# Tuning a minibinder against an LprI-like domain protein

The target is a lysozyme inhibitor LprI-like N-terminal domain-containing protein from Rhodanobacteraceae, possibly just one domain of it: MKSICAVVIGMAWLTQSVGALAGDADQGVRRGAPKGVSESFFACTDRAGGDIVGLGNCSTAEKKVQDARLNKAYSALMSKLDSQGKDHLRAAERAWIEFNARSVDTELDVRSEEKTANIDASINEIYRYAERANTLEGLLSVVGD

The starting binder has 63 residues: MIPITAEMLNKFFAQVDGAKNKEELEKVLKEIEEILKNSSSDNEFIREMLKELKEEVEDKLKQ

Folding the sequences together gives this model.
Amino acid sequence: MKSICAVVIGMAWLTQSVGALAGDADQGVRRGAPKGVSESFFACTDRAGGDIVGLGNCSTAEKKVQDARLNKAYSALMSKLDSQGKDHLRAAERAWIEFNARSVDTELDVRSEEKTANIDASINEIYRYAERANTLEGLLSVVGD
Amino acid sequence: MIPITAEMLNKFFAQVDGAKNKEELEKVLKEIEEILKNSSSDNEFIREMLKELKEEVEDKLKQ
Repeated sequence: MKSICAVVIGMAWLTQSVGALAGDADQGVRRGAPKGVSESFFACTDRAGGDIVGLGNCSTAEKKVQDARLNKAYSALMSKLDSQGKDHLRAAERAWIEFNARSVDTELDVRSEEKTANIDASINEIYRYAERANTLEGLLSVVGD
Repeated sequence: MIPITAEMLNKFFAQVDGAKNKEELEKVLKEIEEILKNSSSDNEFIREMLKELKEEVEDKLKQ
């Protein structure tokens, strides 16, 4: 698979697995995004361009959206689980919170010399929140069947 | 005000697990209550997990 024009066009249609090559937030924002990230976030980052303050504002708003989305999916799923299922889900999400925090730490270590390190890590954290919400929503869609 | 962080949550989890008696649990409960009262509303999911820990401690203190 060729990486330049085909990757840009093909990424819209083919795969989420080729994400390792994005070097900064501006070039990879749409390509790296999982399902469920708001179109308003992408519009916001398009308007901000390279303005780190503007990107920070976009990220703050979208973090609230995905945080609330995750919390809603968690609460809905909890309401449908028996006692043991609740215990398992609670333990899983506590582990996920730790995983997410250590993932931020690692990304900041990798990007330690970049001017955009904090904004890139923030965007990727938002994407992890969206991915987790997607997973819980998926479980919610099949619980009690 | 600052948001509730994953580090704060992990600290409280460890304190609850390590508590040896009701006096230690009551101290941890008080600290959790102060954080929930004095922190921003950001990080809603982490805040929810801390609220659940608070309820767990309250149940332990009741018997």

The site is a helical surface of the target, where the hydrophobic and aromatic L70, Y74, M78, W96 and I97 lie among charged residues, including D67, D87, R90, E93, R94 and E98. The binder meets it mainly through helices 1 and 3. Nothing here has been assayed: all structures and effects on binding are a model's predictions.

Every mutation is in the binder. Each mutant is built from and compared with the current lead, the best design so far, which at first is the starting binder.

## 1. E48L and M49W

Both positions are in helix 3. E48 rests against the target's Y74, while M49 reaches across Y74, R90, E93, R94 and I97. We try leucine and tryptophan, and predicted binding drops sharply.

The model finds no reliable placement for this mutant. A rigid indole may not fit where flexible methionine does, though the two mutations are not separated here.

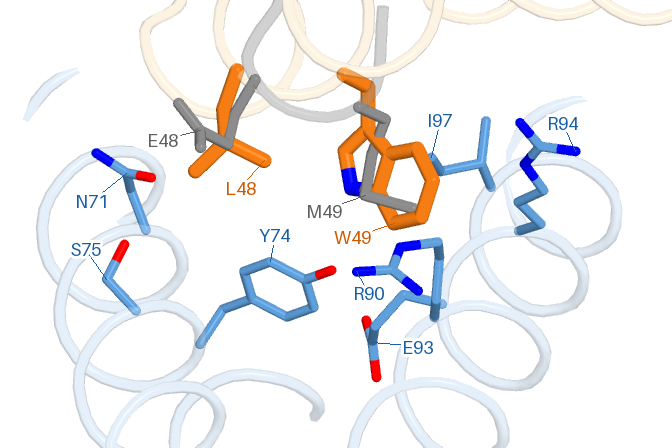
M49W and E48L near target Y74, R90, R94 and I97, with old side chains in gray, new ones in orange and target residues in blue. Each close-up shows one of several predicted models, with close polar atoms joined by dashes; the text goes by what most predictions agree on, which may be fewer bonds.

## 2. M49V, E52N and E56D

Along helix 3, M49 spans the target surface between Y74 and R94. E52 hydrogen-bonds to target Y74 and forms a salt bridge with R90, while E56 has no steady partner. This mutant shows improved predicted binding and becomes the current lead.

V49 keeps target Y74 and I97, N52 meets M78, and D56 takes over the bridge to R90 despite the nearby acidic D87. Helix 1 also gains contacts with target R94 and I97. Shorter side chains may let the binder settle closer, but no single mutation can be credited.

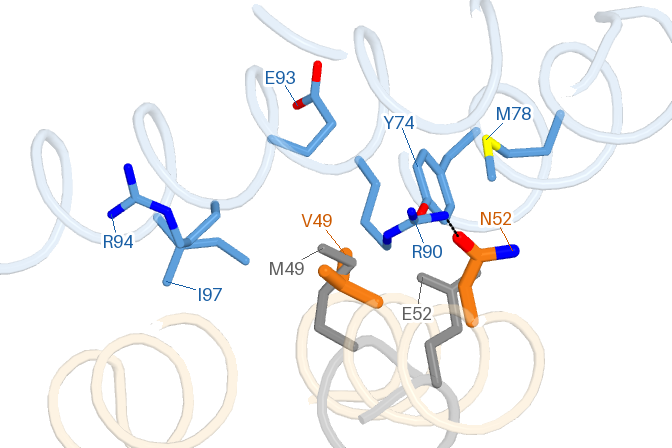
M49V and E52N with target Y74, M78, R90 and I97.

## 3. D56T

D56 lies against the target's R90 and pairs with its charge. Introduce threonine and what you get is a decline in predicted binding.

T56 still hydrogen-bonds to that arginine, but a neutral hydroxyl cannot form a salt bridge. The charge pair seems to be worth more than any relief from repulsion by target D87.

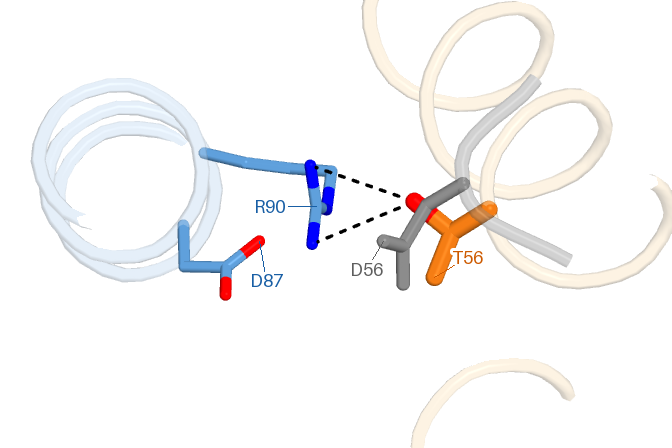
D56T beside target D87 and R90.

## 4. F45G, N52S and L53I

In helix 3, the F45 ring nestles among target L70, N71, Y74, E93, W96 and I97, with a backbone hydrogen bond to D67. N52 touches target M78, and L53 only grazes R90. The model's call on these three mutations: far worse.

No credible complex emerges. Glycine removes the ring and tends to destabilize helices, making it a natural suspect, although the other mutations may contribute.

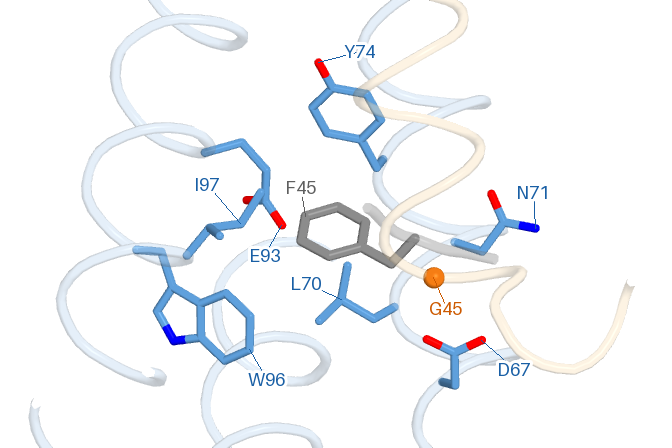
F45G among target L70, Y74, W96 and I97.

## 5. A6Q, F13Y and L53R

In helix 1, A6 touches the target's I97 and F13 lies along R90 and R94. L53 sits at the fringe of target R90. Together, the three mutations greatly weaken predicted binding.

The bound arrangement is too uncertain to read contacts from. One possibility is that the new arginine repels target R90.

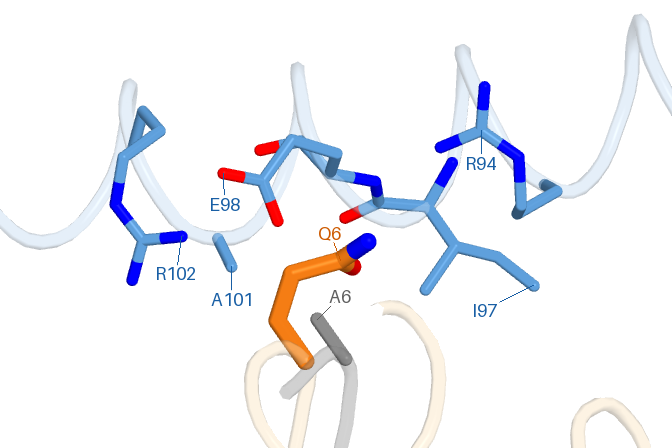
A6Q, with the mutant laid onto the current lead's pose, near target R94, I97, E98 and A101.

## 6. F45I

F45 occupies the pocket lined by target L70, Y74, W96 and I97. We try isoleucine, and binding holds about steady, per the model. The current lead keeps F45.

I45 retains target D67, L70, Y74 and E93 and picks up Y129, but gives up N71, W96 and I97. The binder's E44 and V49 gain contacts while helix 1 loses some. In this background, small adjustments apparently compensate for a smaller hydrophobic side chain.

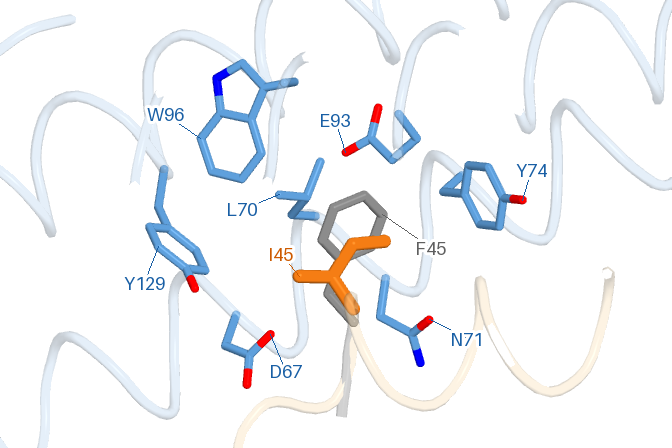
F45I with target L70, Y74, E93, W96 and Y129.

## 7. E44H, L53M and D56R

E44, early in helix 3, makes a backbone hydrogen bond to target D67. L53 brushes target R90, the salt-bridge partner of D56. The triple mutant shows reduced binding in the model.

H44 keeps the backbone bond and adds target N71, which the binder's E48 loses, and M53 remains marginal. R56 now pairs with target D87 but places positive charge beside R90. As with D56T, giving up the bridge to R90 is a plausible cost, though it is not isolated here.

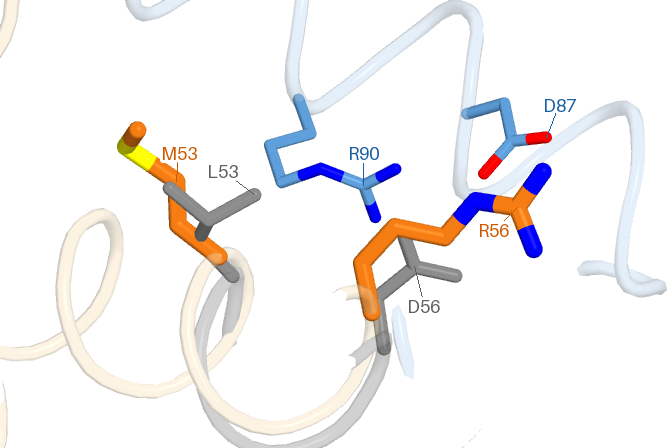
D56R and L53M beside target D87 and R90.

## 8. A6Q and F45E

A6 rests on the target's I97, and F45 fills the adjoining pocket. Introduce glutamine and glutamate and you get no real shift in predicted binding, so the current lead stays.

The binder, however, docks differently. Q6 meets target D67 and Y129 and hydrogen-bonds to N71, while E45 lies against A68 and K72. Because this is another interface, the tie is no evidence that the original pocket accepts a charge.

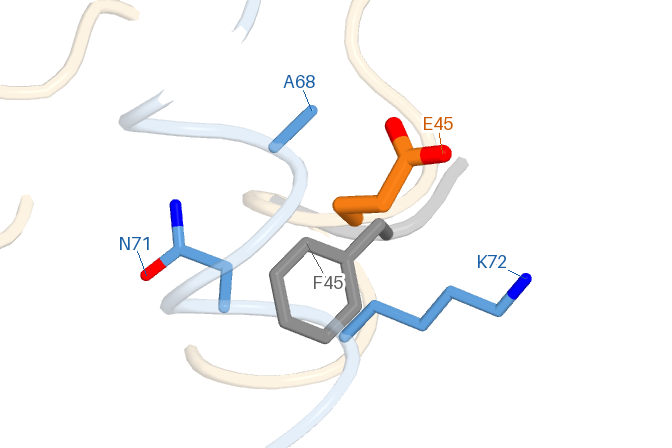
F45E near target A68, N71 and K72, with the old binder laid onto the new pose.

## 9. F45A

The F45 ring reaches from target L70 across to W96 and I97. The model's verdict on alanine: far worse.

A45 preserves the backbone bond to target D67, but packs only against L70, and helix 1 loses contacts too. This single mutation suggests that filling the pocket matters: a methyl group cannot supply the nonpolar surface that phenylalanine or isoleucine buries.

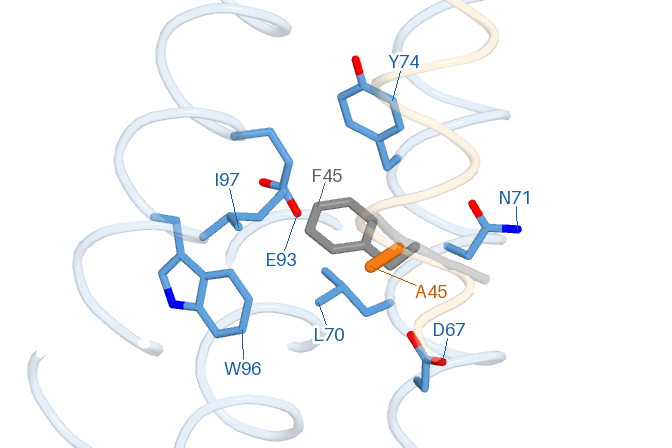
F45A with target D67, L70, Y74, W96 and I97.

## 10. E48L and N52M

E48 leans on the target's N71 and Y74, and N52 on M78. Making both hydrophobic has essentially no effect on predicted binding, and neither mutation is kept.

L48 has the same partners as before, M52 spreads over target Y74, S75 and M78, and the binder's N43 gains a backbone bond to N71. Extra contacts evidently need not bring a gain. The tolerance of L48 here also points toward M49W as the problem in mutant 1.

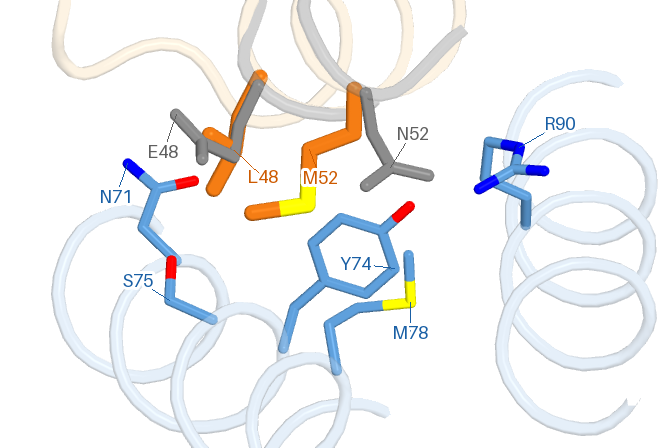
N52M and E48L against target N71, Y74, S75 and M78.

## 11. F13Y

F13 lies against the target's R90 and R94. We try tyrosine, which adds only a hydroxyl, and modelled binding drops.

Y13 keeps only target R94. Packing also disappears between the binder's L9, N52 and D56 and the target's R94, M78 and R90, respectively. Accommodating the polar tip may nudge both helices out of position.

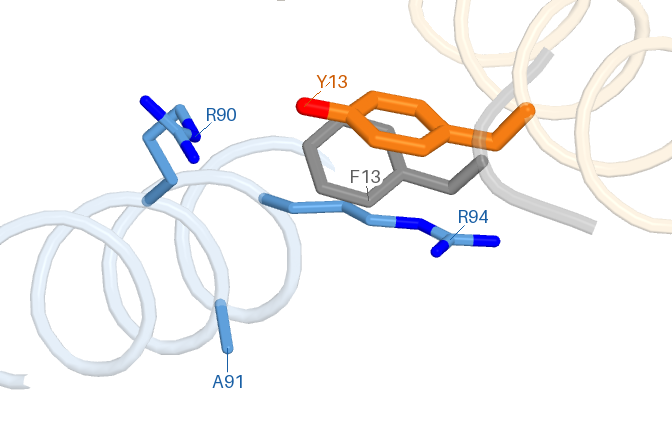
F13Y beside target R90, A91 and R94.

## 12. L9W, F13Q and F45T

L9, in helix 1, touches target R94 and I97. F13 covers target R90 and R94, and F45 sits in its pocket. This mutant shows greatly reduced predicted binding.

The model cannot settle on a bound arrangement. Replacing both phenylalanines with smaller polar residues probably removes too much packing, and W9 may add crowding, but their shares are unknown.

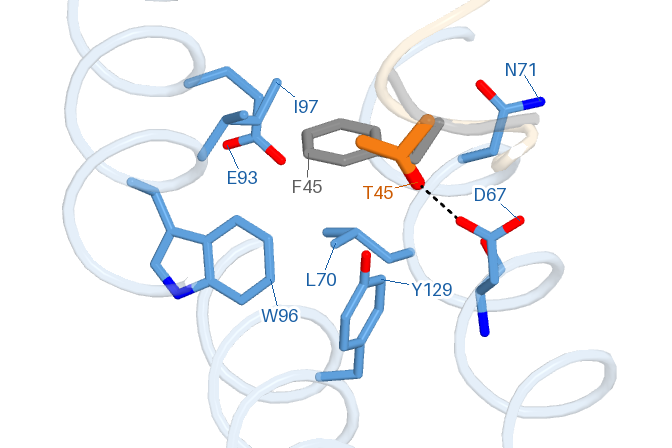
F45T among target L70, W96, I97 and Y129.

## 13. E7D, L9V and N52V

E7, in helix 1, forms a salt bridge with target R102. L9 contacts target R94 and I97, and N52 contacts M78. Introduce all three mutations and you get a steep decline in predicted binding.

D7 keeps its bridge, V52 touches target Y74, M78 and R90, and the binder's D17 gains a bridge to R94. However, binder positions 6, 9, 10 and 13 each lose a contact. Looser helix 1 packing and valine's modest helix propensity may contribute, but the contacts do not fully explain so large a drop.

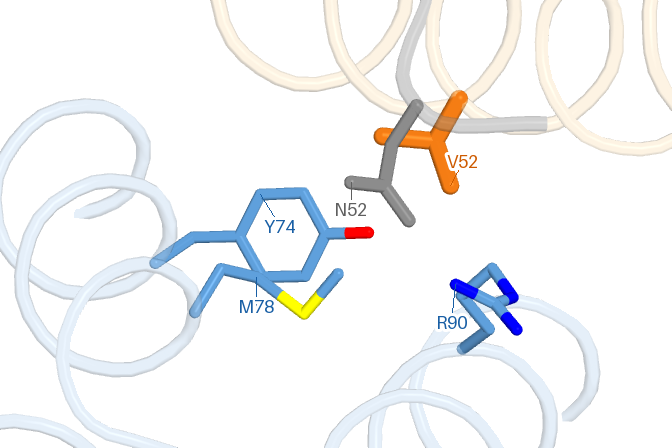
N52V with target Y74, M78 and R90.

## 14. M8I and F13W

M8, in helix 1, has no lasting contact with the target, while F13 rests on target R90 and R94. The model's call: better. This mutant becomes the current lead.

W13 spans target R94 and I97, and the binder's D17 pairs with R94. Meanwhile, A6, E7 and L9 lose their contacts with target I97, R102 and R94, respectively. The broad indole may reach hydrophobic surface that phenylalanine and tyrosine miss. I8 still makes no steady contact, but an indirect contribution cannot be excluded.

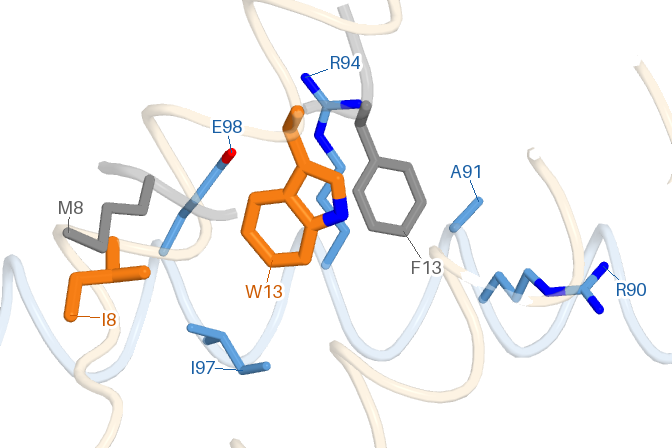
F13W and M8I, shown with target R90, R94, I97 and E98.

## 15. N10D

In the current lead, N10 of helix 1 only skims the target's E98. N10D weakens predicted binding.

D10 gains a salt bridge to target R94 but sits near the like charge of E98. Although some other helix 1 contacts return, D17 loses its bridge to target R94 and W13 leaves I97. The new acid seems to displace an existing charge pair while adding repulsion.

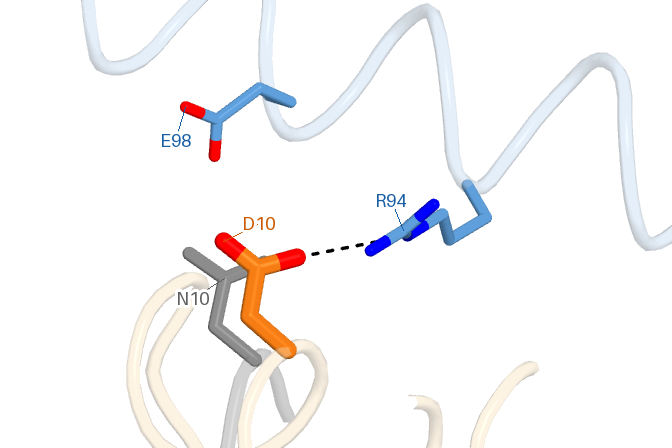
N10D with target R94 and E98.

## 16. I46L

I46, next to F45 in helix 3, makes only glancing contact with target Y129. We try leucine, and predicted binding rises, making this the current lead.

L46 now lies against target I97, as W13, F45 and V49 do. Leucine is the same size as isoleucine but branches farther from the backbone, which probably suits both this surface and the helix.

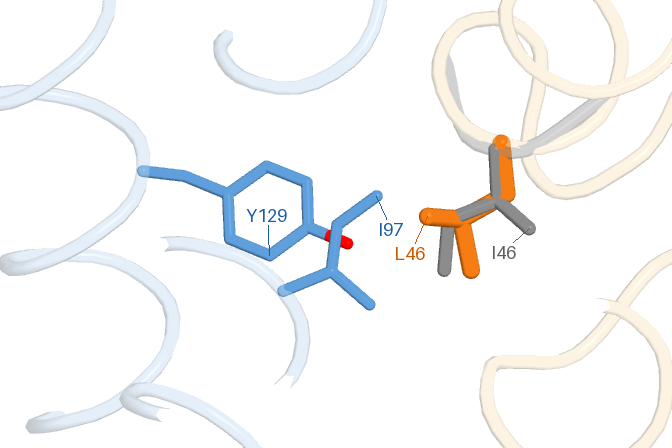
I46L with target I97 and Y129.

## 17. F45I

F45 still sits among target L70, Y74, W96 and I97, now in a binder carrying I8, W13 and L46. This time the F45I mutant shows greatly reduced predicted binding and is set aside.

No dependable pose is found, although the same mutation was neutral in mutant 6. Perhaps the newer packing around target I97 prevents the adjustments that accommodated isoleucine. Tolerance in one background need not transfer to another.

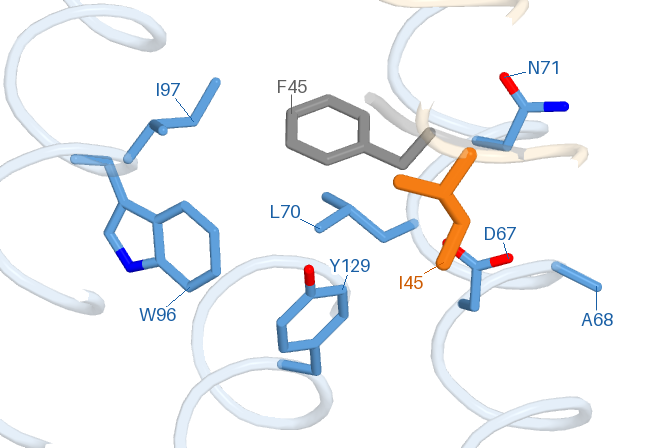
F45I, with the mutant laid onto the current lead's pose, near target L70, W96, I97 and Y129.

## The final design and what the target wants

The best design is mutant 16, which carries M8I, F13W, I46L, M49V, E52N and E56D. It is predicted to bind far better than the starting binder, with a confidently modelled interface.

Its sequence is: MIPITAEILNKFWAQVDGAKNKEELEKVLKEIEEILKNSSSDNEFLREVLKNLKEDVEDKLKQ

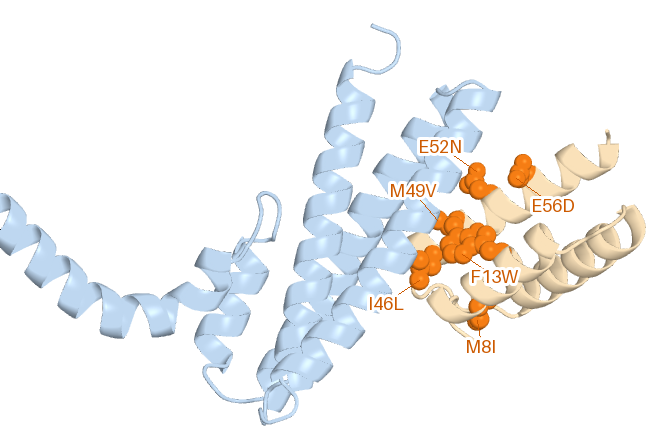
The final complex, with the target in pale blue, the binder in pale orange and side chains that differ from the start as orange spheres.

The predictions favor a hydrophobic center built on the binder's F45, in the pocket formed by target L70, Y74, W96 and I97. Around it, they favor leucine at 46, a compact valine at 49 and tryptophan at 13, all converging on target I97, though the last two were tested only alongside other mutations.

At the rim, they favor acidic residues facing the target's arginines, D56 for R90 and D17 for R94, and a neutral N10 that can hydrogen-bond to target E98. Binder positions 48 and 52 accept leucine and methionine together, without a predicted gain.

The predictions argue against shrinking residue 45, placing tyrosine at 13 or aspartate at 10, and removing the negative charge at 56. Less directly, they also argue against a bulky ring at 49.